A helical surface that mixes exposed hydrocarbon with acidic and basic side chains poses a chemical problem: a binder must cover the nonpolar patches without leaving buried charges unpaired. Here that surface belonged to a four helix bundle protein from Bacteroidota, and the binder was an antibody Fv.

Target sequence: MRNYRNYDVWEKAHKLVLFVYREILICFPAAEQRDLMSQMKRAAYSVPLNFVEGCGRNTDKDFAHFLDNSFGSLQELEYTGLLAHDLEYIGNEKYQRLGLIIDEVKAKLINLIKAIRKQ

Starting Fv: VH: QVQLVQSGAEVKKPGASVKVSCKGSGYTFTDYLLHWVRQAPGQRLEWIGEIDPRSGQPKYNQKFKGRVTLTVDISASTAYMELSSLRSEDTAVYYCARLYRNPYGMALDIWGQGTLVTVSS VL: DVVMTQSPLSLPVTPGEPASISCRSSQSLDDEYYPPLLNWYLQKPGQSPQLLIYGVSNRFSGVPDRFSGSGSGTDFTLKISRVEAEDVGVYYCMQMTHQPPTFGQGTKVEIK

Computed backbone of the complex, before any changes:
Amino acid sequence: MRNYRNYDVWEKAHKLVLFVYREILICFPAAEQRDLMSQMKRAAYSVPLNFVEGCGRNTDKDFAHFLDNSFGSLQELEYTGLLAHDLEYIGNEKYQRLGLIIDEVKAKLINLIKAIRKQ
Amino acid sequence: QVQLVQSGAEVKKPGASVKVSCKGSGYTFTDYLLHWVRQAPGQRLEWIGEIDPRSGQPKYNQKFKGRVTLTVDISASTAYMELSSLRSEDTAVYYCARLYRNPYGMALDIWGQGTLVTVSS
Amino acid sequence: DVVMTQSPLSLPVTPGEPASISCRSSQSLDDEYYPPLLNWYLQKPGQSPQLLIYGVSNRFSGVPDRFSGSGSGTDFTLKISRVEAEDVGVYYCMQMTHQPPTFGQGTKVEIK
């Protein structure tokens, strides 16, 4: 089993969740509270949650499977961010900041998945 | 090759308007925000605003709010900056520039050649 | 607005010698969520600005390794380990951490 606190990707994913809650979700209209905003919340916190669950698994195969789920959640977050921006809930600056943080987590996840799977 | 090509120099009188074009080529136009920056003679570079070509959503430096309008024509891969109520202090070279982003940062990586706008009576 | 202050404003150099340009911001560019968005540009005579360094220390593609950037908080530095004739022009720092983005005054580098 792995200690998730030892992974830079977990730390960056945690900060991504904090950014979404603190800087992004506050921009949504009340009408989206149970719709797009709810989907974005779930996508955001599922990124580190899937990673943490994978760290509790006994095999590299199971760990890599949960990393795939974490990556899928990250792509869902990316899309909900795009939609929020196209609907003008968040402005250009906040959308670009979200993209920057997502790009870093994405790169770290991809590299870790490759290392675990050895191609 | 990736490039941004701007329209030619303009001479305007105070109170007029000017519209500068910026055509992108060699890349997917809608994938990158476009920024506008100006440089008056002997002055530092000054940020005017940005636009997302995909949505048409602009953001302006508050200094220029009310006088600047940023637009895009996606089918022509072209962005436009219109500045109204021109004053002599608006005499500057106006640049468009593309916002590049990767995991390590973001910056204006490709700049147009610049468009000189001269405001004189 | 965040004020960016460069020093020196004029830097005559001898080819082959090192050069150092300072950039100071009126507010910290440190951020909890992402790295400082501090960039360096060179504007050669008669040309548009060209990107050298982004995110404090990352060389843009095609930029020679004699250029390096460092710094944090409010203090940033661009170094040229051995100045070449092609390096003449005006160097600008730019911050994008705070809205609106702002530039330094420029540092004119010229050959003695």

Binder residues are marked heavy or light, and all others belong to the target. Numbering is sequential along each chain and follows no antibody scheme. All structures and outcomes were computed, and none was verified by measurement.

## Variant 1

Heavy Leu99Val + light Tyr34Phe appeared strongly detrimental to predicted binding relative to the starting design. Heavy Leu99 had rested against Gln96, while light Tyr34 had hydrogen-bonded to Arg97 and touched Leu100 and Ile101. The edits shortened one side chain and removed the other's hydroxyl, but the variant could not be placed reliably on the target, and their effects were not separable.

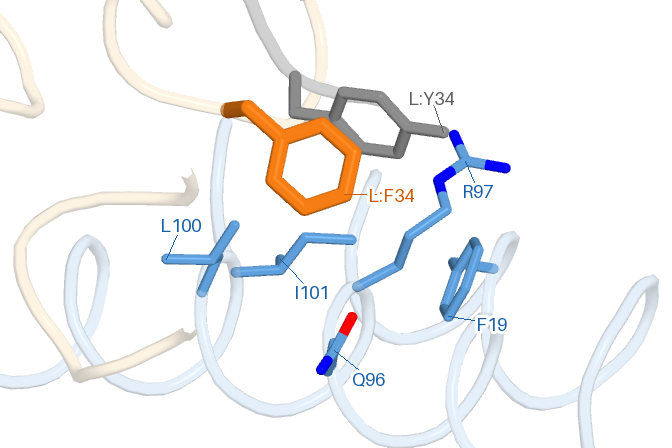
Light Tyr34Phe is shown with the old side chain in gray, the new in orange, and target residues including Arg97, Leu100 and Ile101 in blue. Throughout, dashed lines are the polar contacts of just the one model drawn; the text goes by what most predictions agree on, which may be fewer bonds.

## Variant 2

Light Tyr33Glu + light Met96Glu was predicted to weaken binding greatly. Light Tyr33 had covered Leu18 and Phe19, and light Met96 had hydrogen-bonded to Arg97 through its backbone. No convincing complex emerged. A carboxylate would plausibly suit the nonpolar patch poorly, although either edit could have been responsible.

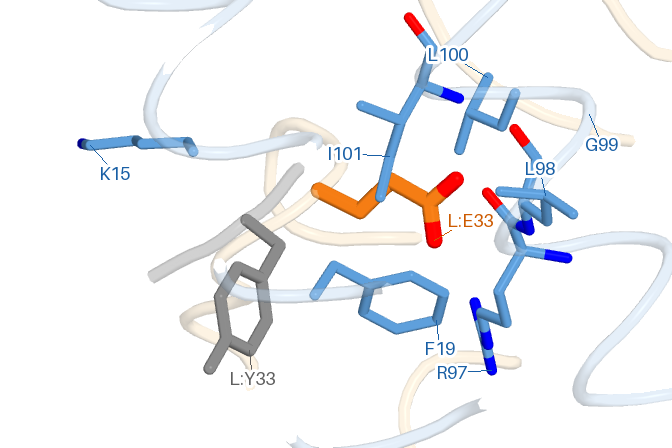
Light Tyr33Glu is overlaid on the earlier pose, with Lys15, Phe19 and Ile101.

## Variant 3

The heavy Leu99Asp + heavy Arg101Lys + light Tyr33Phe + light Thr97Val variant was expected to bind far more weakly than the starting design. The original residues had engaged Gln96, Asp103, Phe19 and Arg97, respectively, among others. With so much altered and no dependable binding mode, the loss could not be localized.

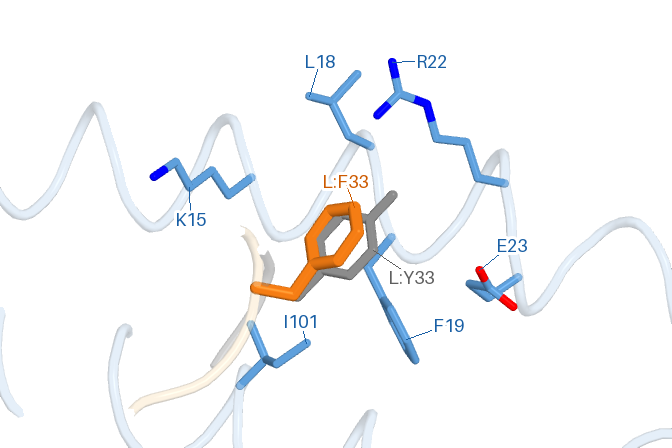
Light Tyr33Phe is shown with Leu18, Phe19 and Arg22.

## Variant 4

Heavy Gln57Leu + light Tyr34Asp appeared very harmful to modelled binding. Leucine could not reproduce the hydrogen bonds from heavy Gln57 to His85, and aspartate put a charge where light Tyr34 had met Leu100 and Ile101. The variant's position on the target was unresolved, so neither explanation was established.

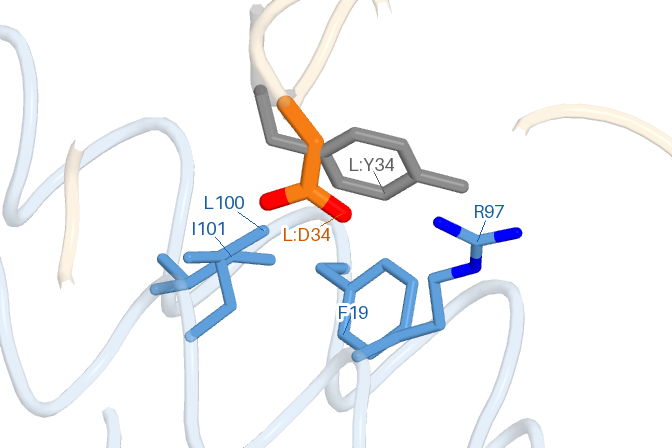
Light Tyr34Asp is overlaid on the earlier pose, with Arg97, Leu100 and Ile101.

## Variant 5

Heavy Gln57Met + heavy Pro103Ser improved predicted binding. Heavy Met57 gave up the hydrogen bonds to His85 and instead lay along His85, Glu88, Gly91 and Asn92, keeping its backbone hydrogen bond to Asn92. Heavy Ser103 touched Asp103 and Glu104, as proline had. Flexible methionine may have fitted the target loop better, or serine may have relaxed CDR-H3. Both edits were carried forward.

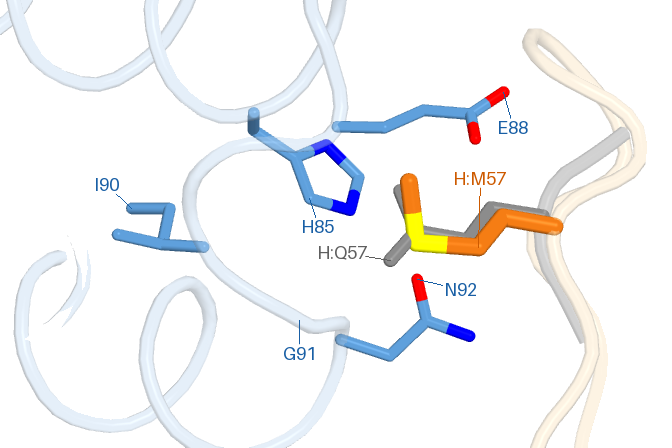
Heavy Gln57Met is shown with His85, Glu88, Gly91 and Asn92.

## Variant 6

The heavy Leu33Tyr + light Leu37Trp variant was expected to show much weaker binding than the best design so far. Heavy Leu33 had sat against Asn92 and Gln96, and light Leu37 had grazed Arg97 and Leu100. The larger rings may have crowded the helix, but no reliable structure supported this inference.

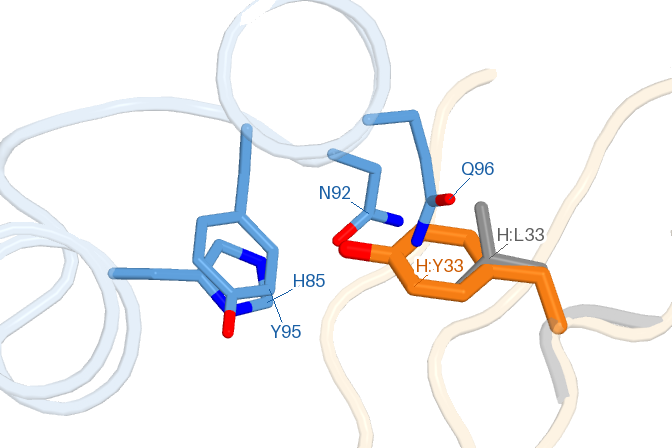
Heavy Leu33Tyr is overlaid on the earlier pose, with Asn92, Tyr95 and Gln96.

## Variant 7

Heavy Asp52Ser appeared beneficial to predicted binding. This CDR-H2 aspartate had rested against His85, whereas serine only brushed His85 and Asn92, and nearby heavy Arg54 gained contact with Leu82. A smaller, neutral residue may have let the loop settle or reduced repulsion near Asp86 and Glu88. The edit was retained.

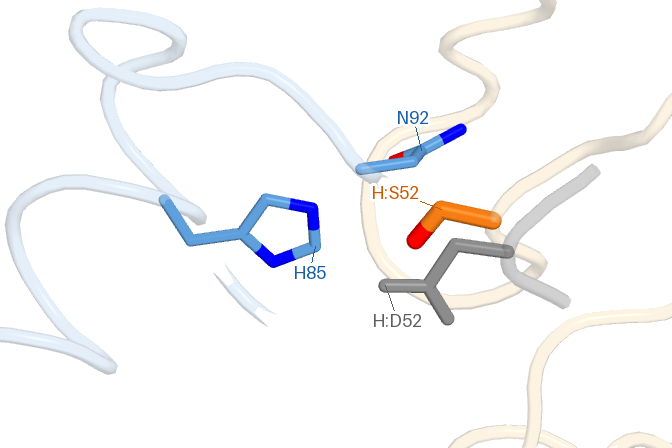
Heavy Asp52Ser is shown with His85 and Asn92.

## Variant 8

Heavy Ser52Gln + heavy Ser55Glu + heavy Pro58Leu + heavy Lys59Arg sharply weakened computed binding. These CDR-H2 positions had made only glancing contacts, including those of heavy Ser55 with Asp86 and Glu88. The variant found no well-defined placement. Added bulk, acid facing acid and loss of the proline's rigidity were all possible causes.

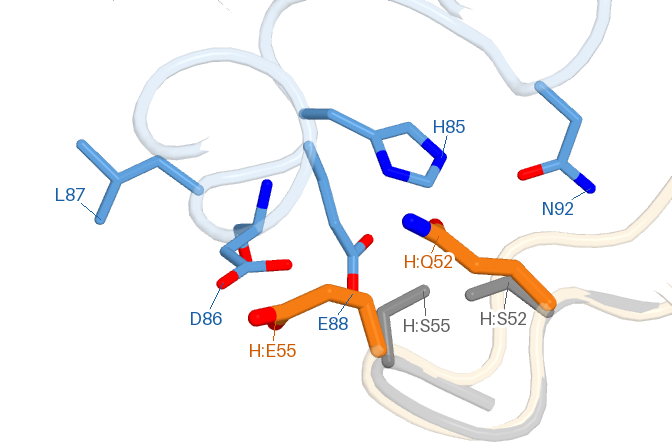
Heavy Ser55Glu + heavy Ser52Gln is overlaid on the earlier pose, with His85, Asp86 and Glu88.

## Variant 9

The light Tyr33His variant was expected to bind far more weakly than the best design so far. Tyrosine had lain against Leu18 and Phe19, and this edit alone left no trustworthy complex. The smaller, more polar imidazole probably covered that hydrophobic patch inadequately.

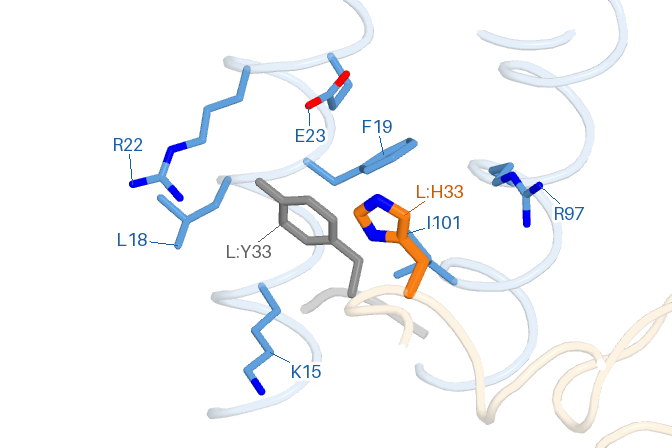
Light Tyr33His is overlaid on the earlier pose, with Leu18 and Phe19.

## Variant 10

Light Thr97Gln appeared inconsequential for predicted binding and was not kept. Both residues hydrogen-bonded to Arg97 through the CDR-L3 backbone, which probably explained why exchanging the side chain mattered little.

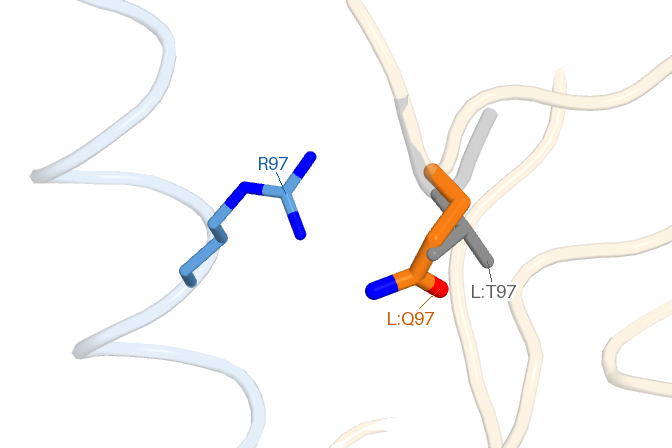
Light Thr97Gln is shown with Arg97.

## Variant 11

Heavy Arg101Gly + heavy Ser103Ala was predicted to weaken binding severely. Heavy Arg101 had formed a salt bridge with Asp103, hydrogen-bonded to Gln96 and stretched across Gly99 and Leu100, while heavy Ser103 had simply touched Asp103. No credible arrangement remained. Loss of the arginine was the likelier cause, although it was not tested alone.

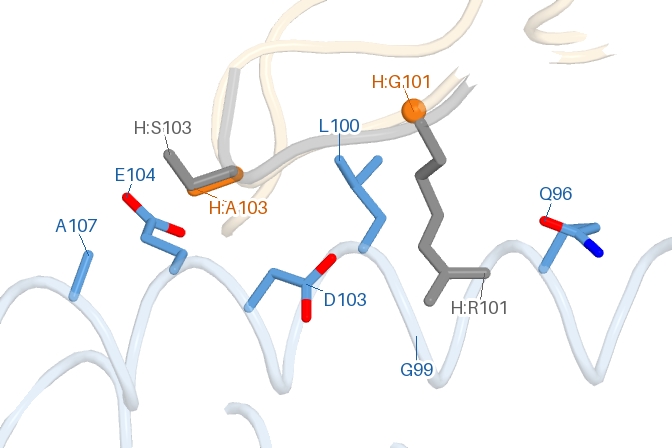
Heavy Arg101Gly + heavy Ser103Ala is overlaid on the earlier pose, with Gln96, Leu100 and Asp103.

## Variant 12

The heavy Met57Lys + light Gln99Glu variant was expected to show weaker binding than the best design so far. Heavy Lys57 kept the backbone hydrogen bond to Asn92 but lost methionine's contacts with Glu88 and Gly91. Light Glu99 still met Glu93, now bringing like charges together. Poorer packing and repulsion may both have contributed.

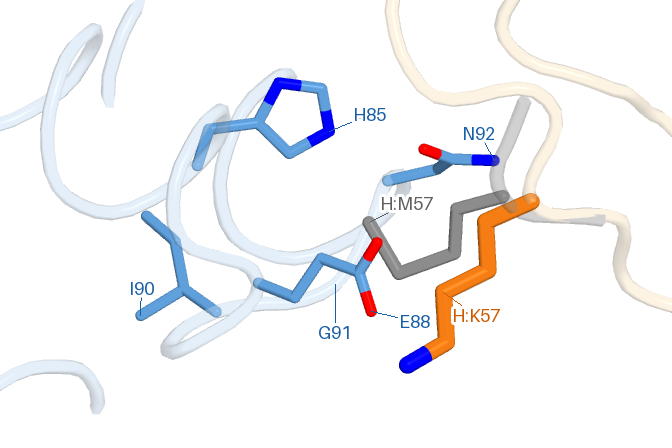
Heavy Met57Lys is shown with Glu88, Gly91 and Asn92.

## Variant 13

Heavy Leu33Asp + heavy Tyr104Lys + light Tyr34Gly + light Pro36Ile appeared beneficial to modelled binding. Heavy Asp33 exchanged packing against Asn92 and Gln96 for a hydrogen bond to Gln96. Light Gly34 lost tyrosine's packing and its hydrogen bond to Arg97, but neighboring light Pro35 gained contact with Leu100. Heavy Lys104 only skimmed Leu100, as its predecessor had, light position 36 still lacked a stable contact, and heavy Met57 lost its contact with Gly91.

The new hydrogen bond or a rearranged CDR-L1 may have outweighed the losses, but no single edit could be credited. All four were carried forward.

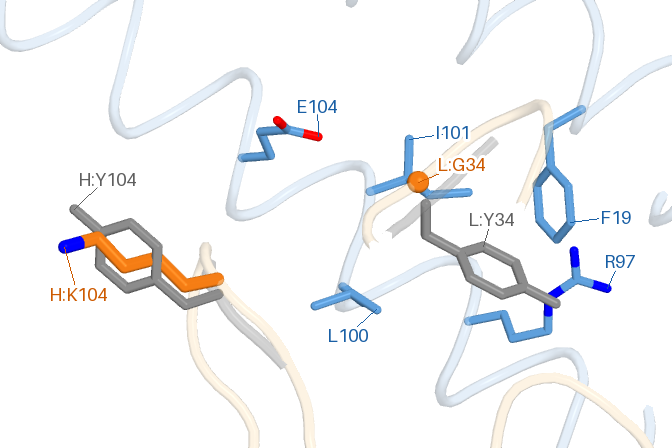
Light Tyr34Gly + heavy Tyr104Lys is shown with Arg97, Leu100, Ile101 and Glu104.

## Variant 14

Heavy Ile51His + heavy Met57Tyr + heavy Ser103Tyr + light Gly34Thr weakened predicted binding. Heavy Tyr57 contacted Ile90 and Gly91 in place of His85 and Glu88, while heavy position 51 stayed marginal to Asn92. Heavy Tyr103 added contact with Glu104, light Thr34 reached Arg97, Leu100 and Ile101, and light Tyr33 gained a hydrogen bond to Arg22. Given these gains, the contacts did not readily explain the decline.

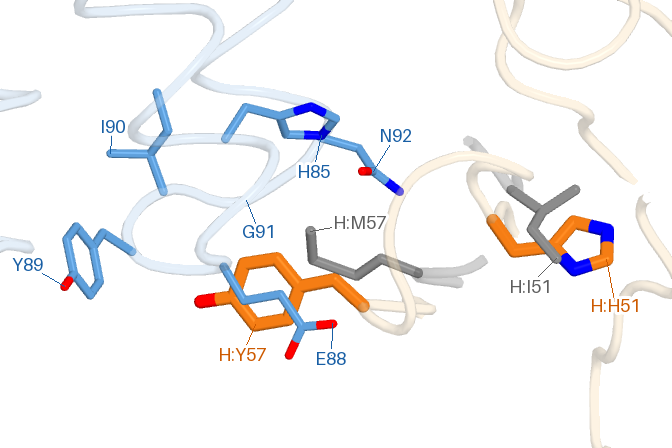
Heavy Met57Tyr + heavy Ile51His is shown with His85, Glu88, Ile90 and Gly91.

## Variant 15

The light Phe60Ala + light Thr97Gln variant was expected to bind on par with the best design so far and was not adopted. Neither original residue held a persistent target contact in that design. Light Ala60 made none either, and light Gln97 scarcely reached Arg97, consistent with both side chains being peripheral.

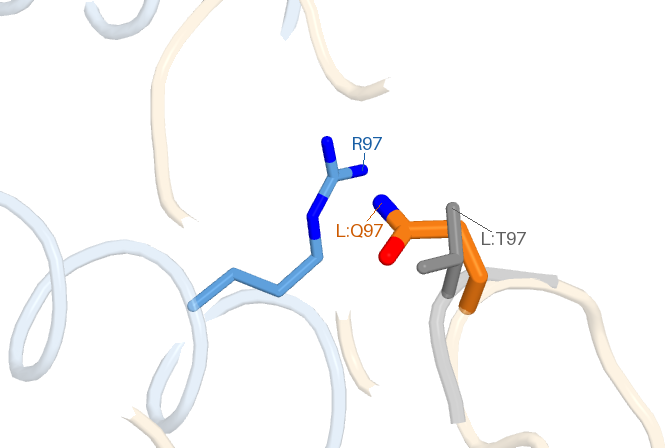
Light Thr97Gln is shown with Arg97.

## Final design and target preferences

Variant 13 was the best overall, with predicted binding far stronger than at the start and a confidently modelled interface. It carried heavy Leu33Asp + heavy Asp52Ser + heavy Gln57Met + heavy Pro103Ser + heavy Tyr104Lys + light Tyr34Gly + light Pro36Ile.

Final Fv: VH: QVQLVQSGAEVKKPGASVKVSCKGSGYTFTDYDLHWVRQAPGQRLEWIGEISPRSGMPKYNQKFKGRVTLTVDISASTAYMELSSLRSEDTAVYYCARLYRNSKGMALDIWGQGTLVTVSS VL: DVVMTQSPLSLPVTPGEPASISCRSSQSLDDEYGPILLNWYLQKPGQSPQLLIYGVSNRFSGVPDRFSGSGSGTDFTLKISRVEAEDVGVYYCMQMTHQPPTFGQGTKVEIK

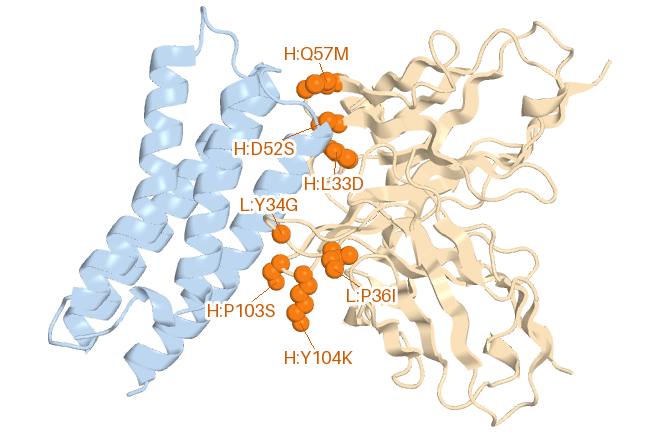
The final complex is shown with the target in pale blue, the binder in pale orange and side chains that differ from the start as orange spheres.

The predictions favored nonpolar cover flanked by complementary charges. Light Tyr33 covered Leu18 and Phe19, while heavy Met106, light Pro35 and light Leu37 gathered at Leu100. Salt bridges joined heavy Arg101 to Asp103, light Asp31 to Arg97 and light Glu32 to Arg22, and Gln96 was held by heavy Leu99 and by hydrogen bonds from heavy Asp33 and heavy Arg101. In CDR-H2, the preferred residues were small, neutral serine at heavy 52 and flexible methionine at heavy 57.

Of these preferences, only light Tyr33 and heavy Ser52 rested on single edits. The predictions argued against smaller, more polar residues at light 33 and, less directly, against removing heavy Arg101, adding bulk at heavy 33, heavy 52 or light 37, and placing acids opposite Asp86, Glu88 or Glu93.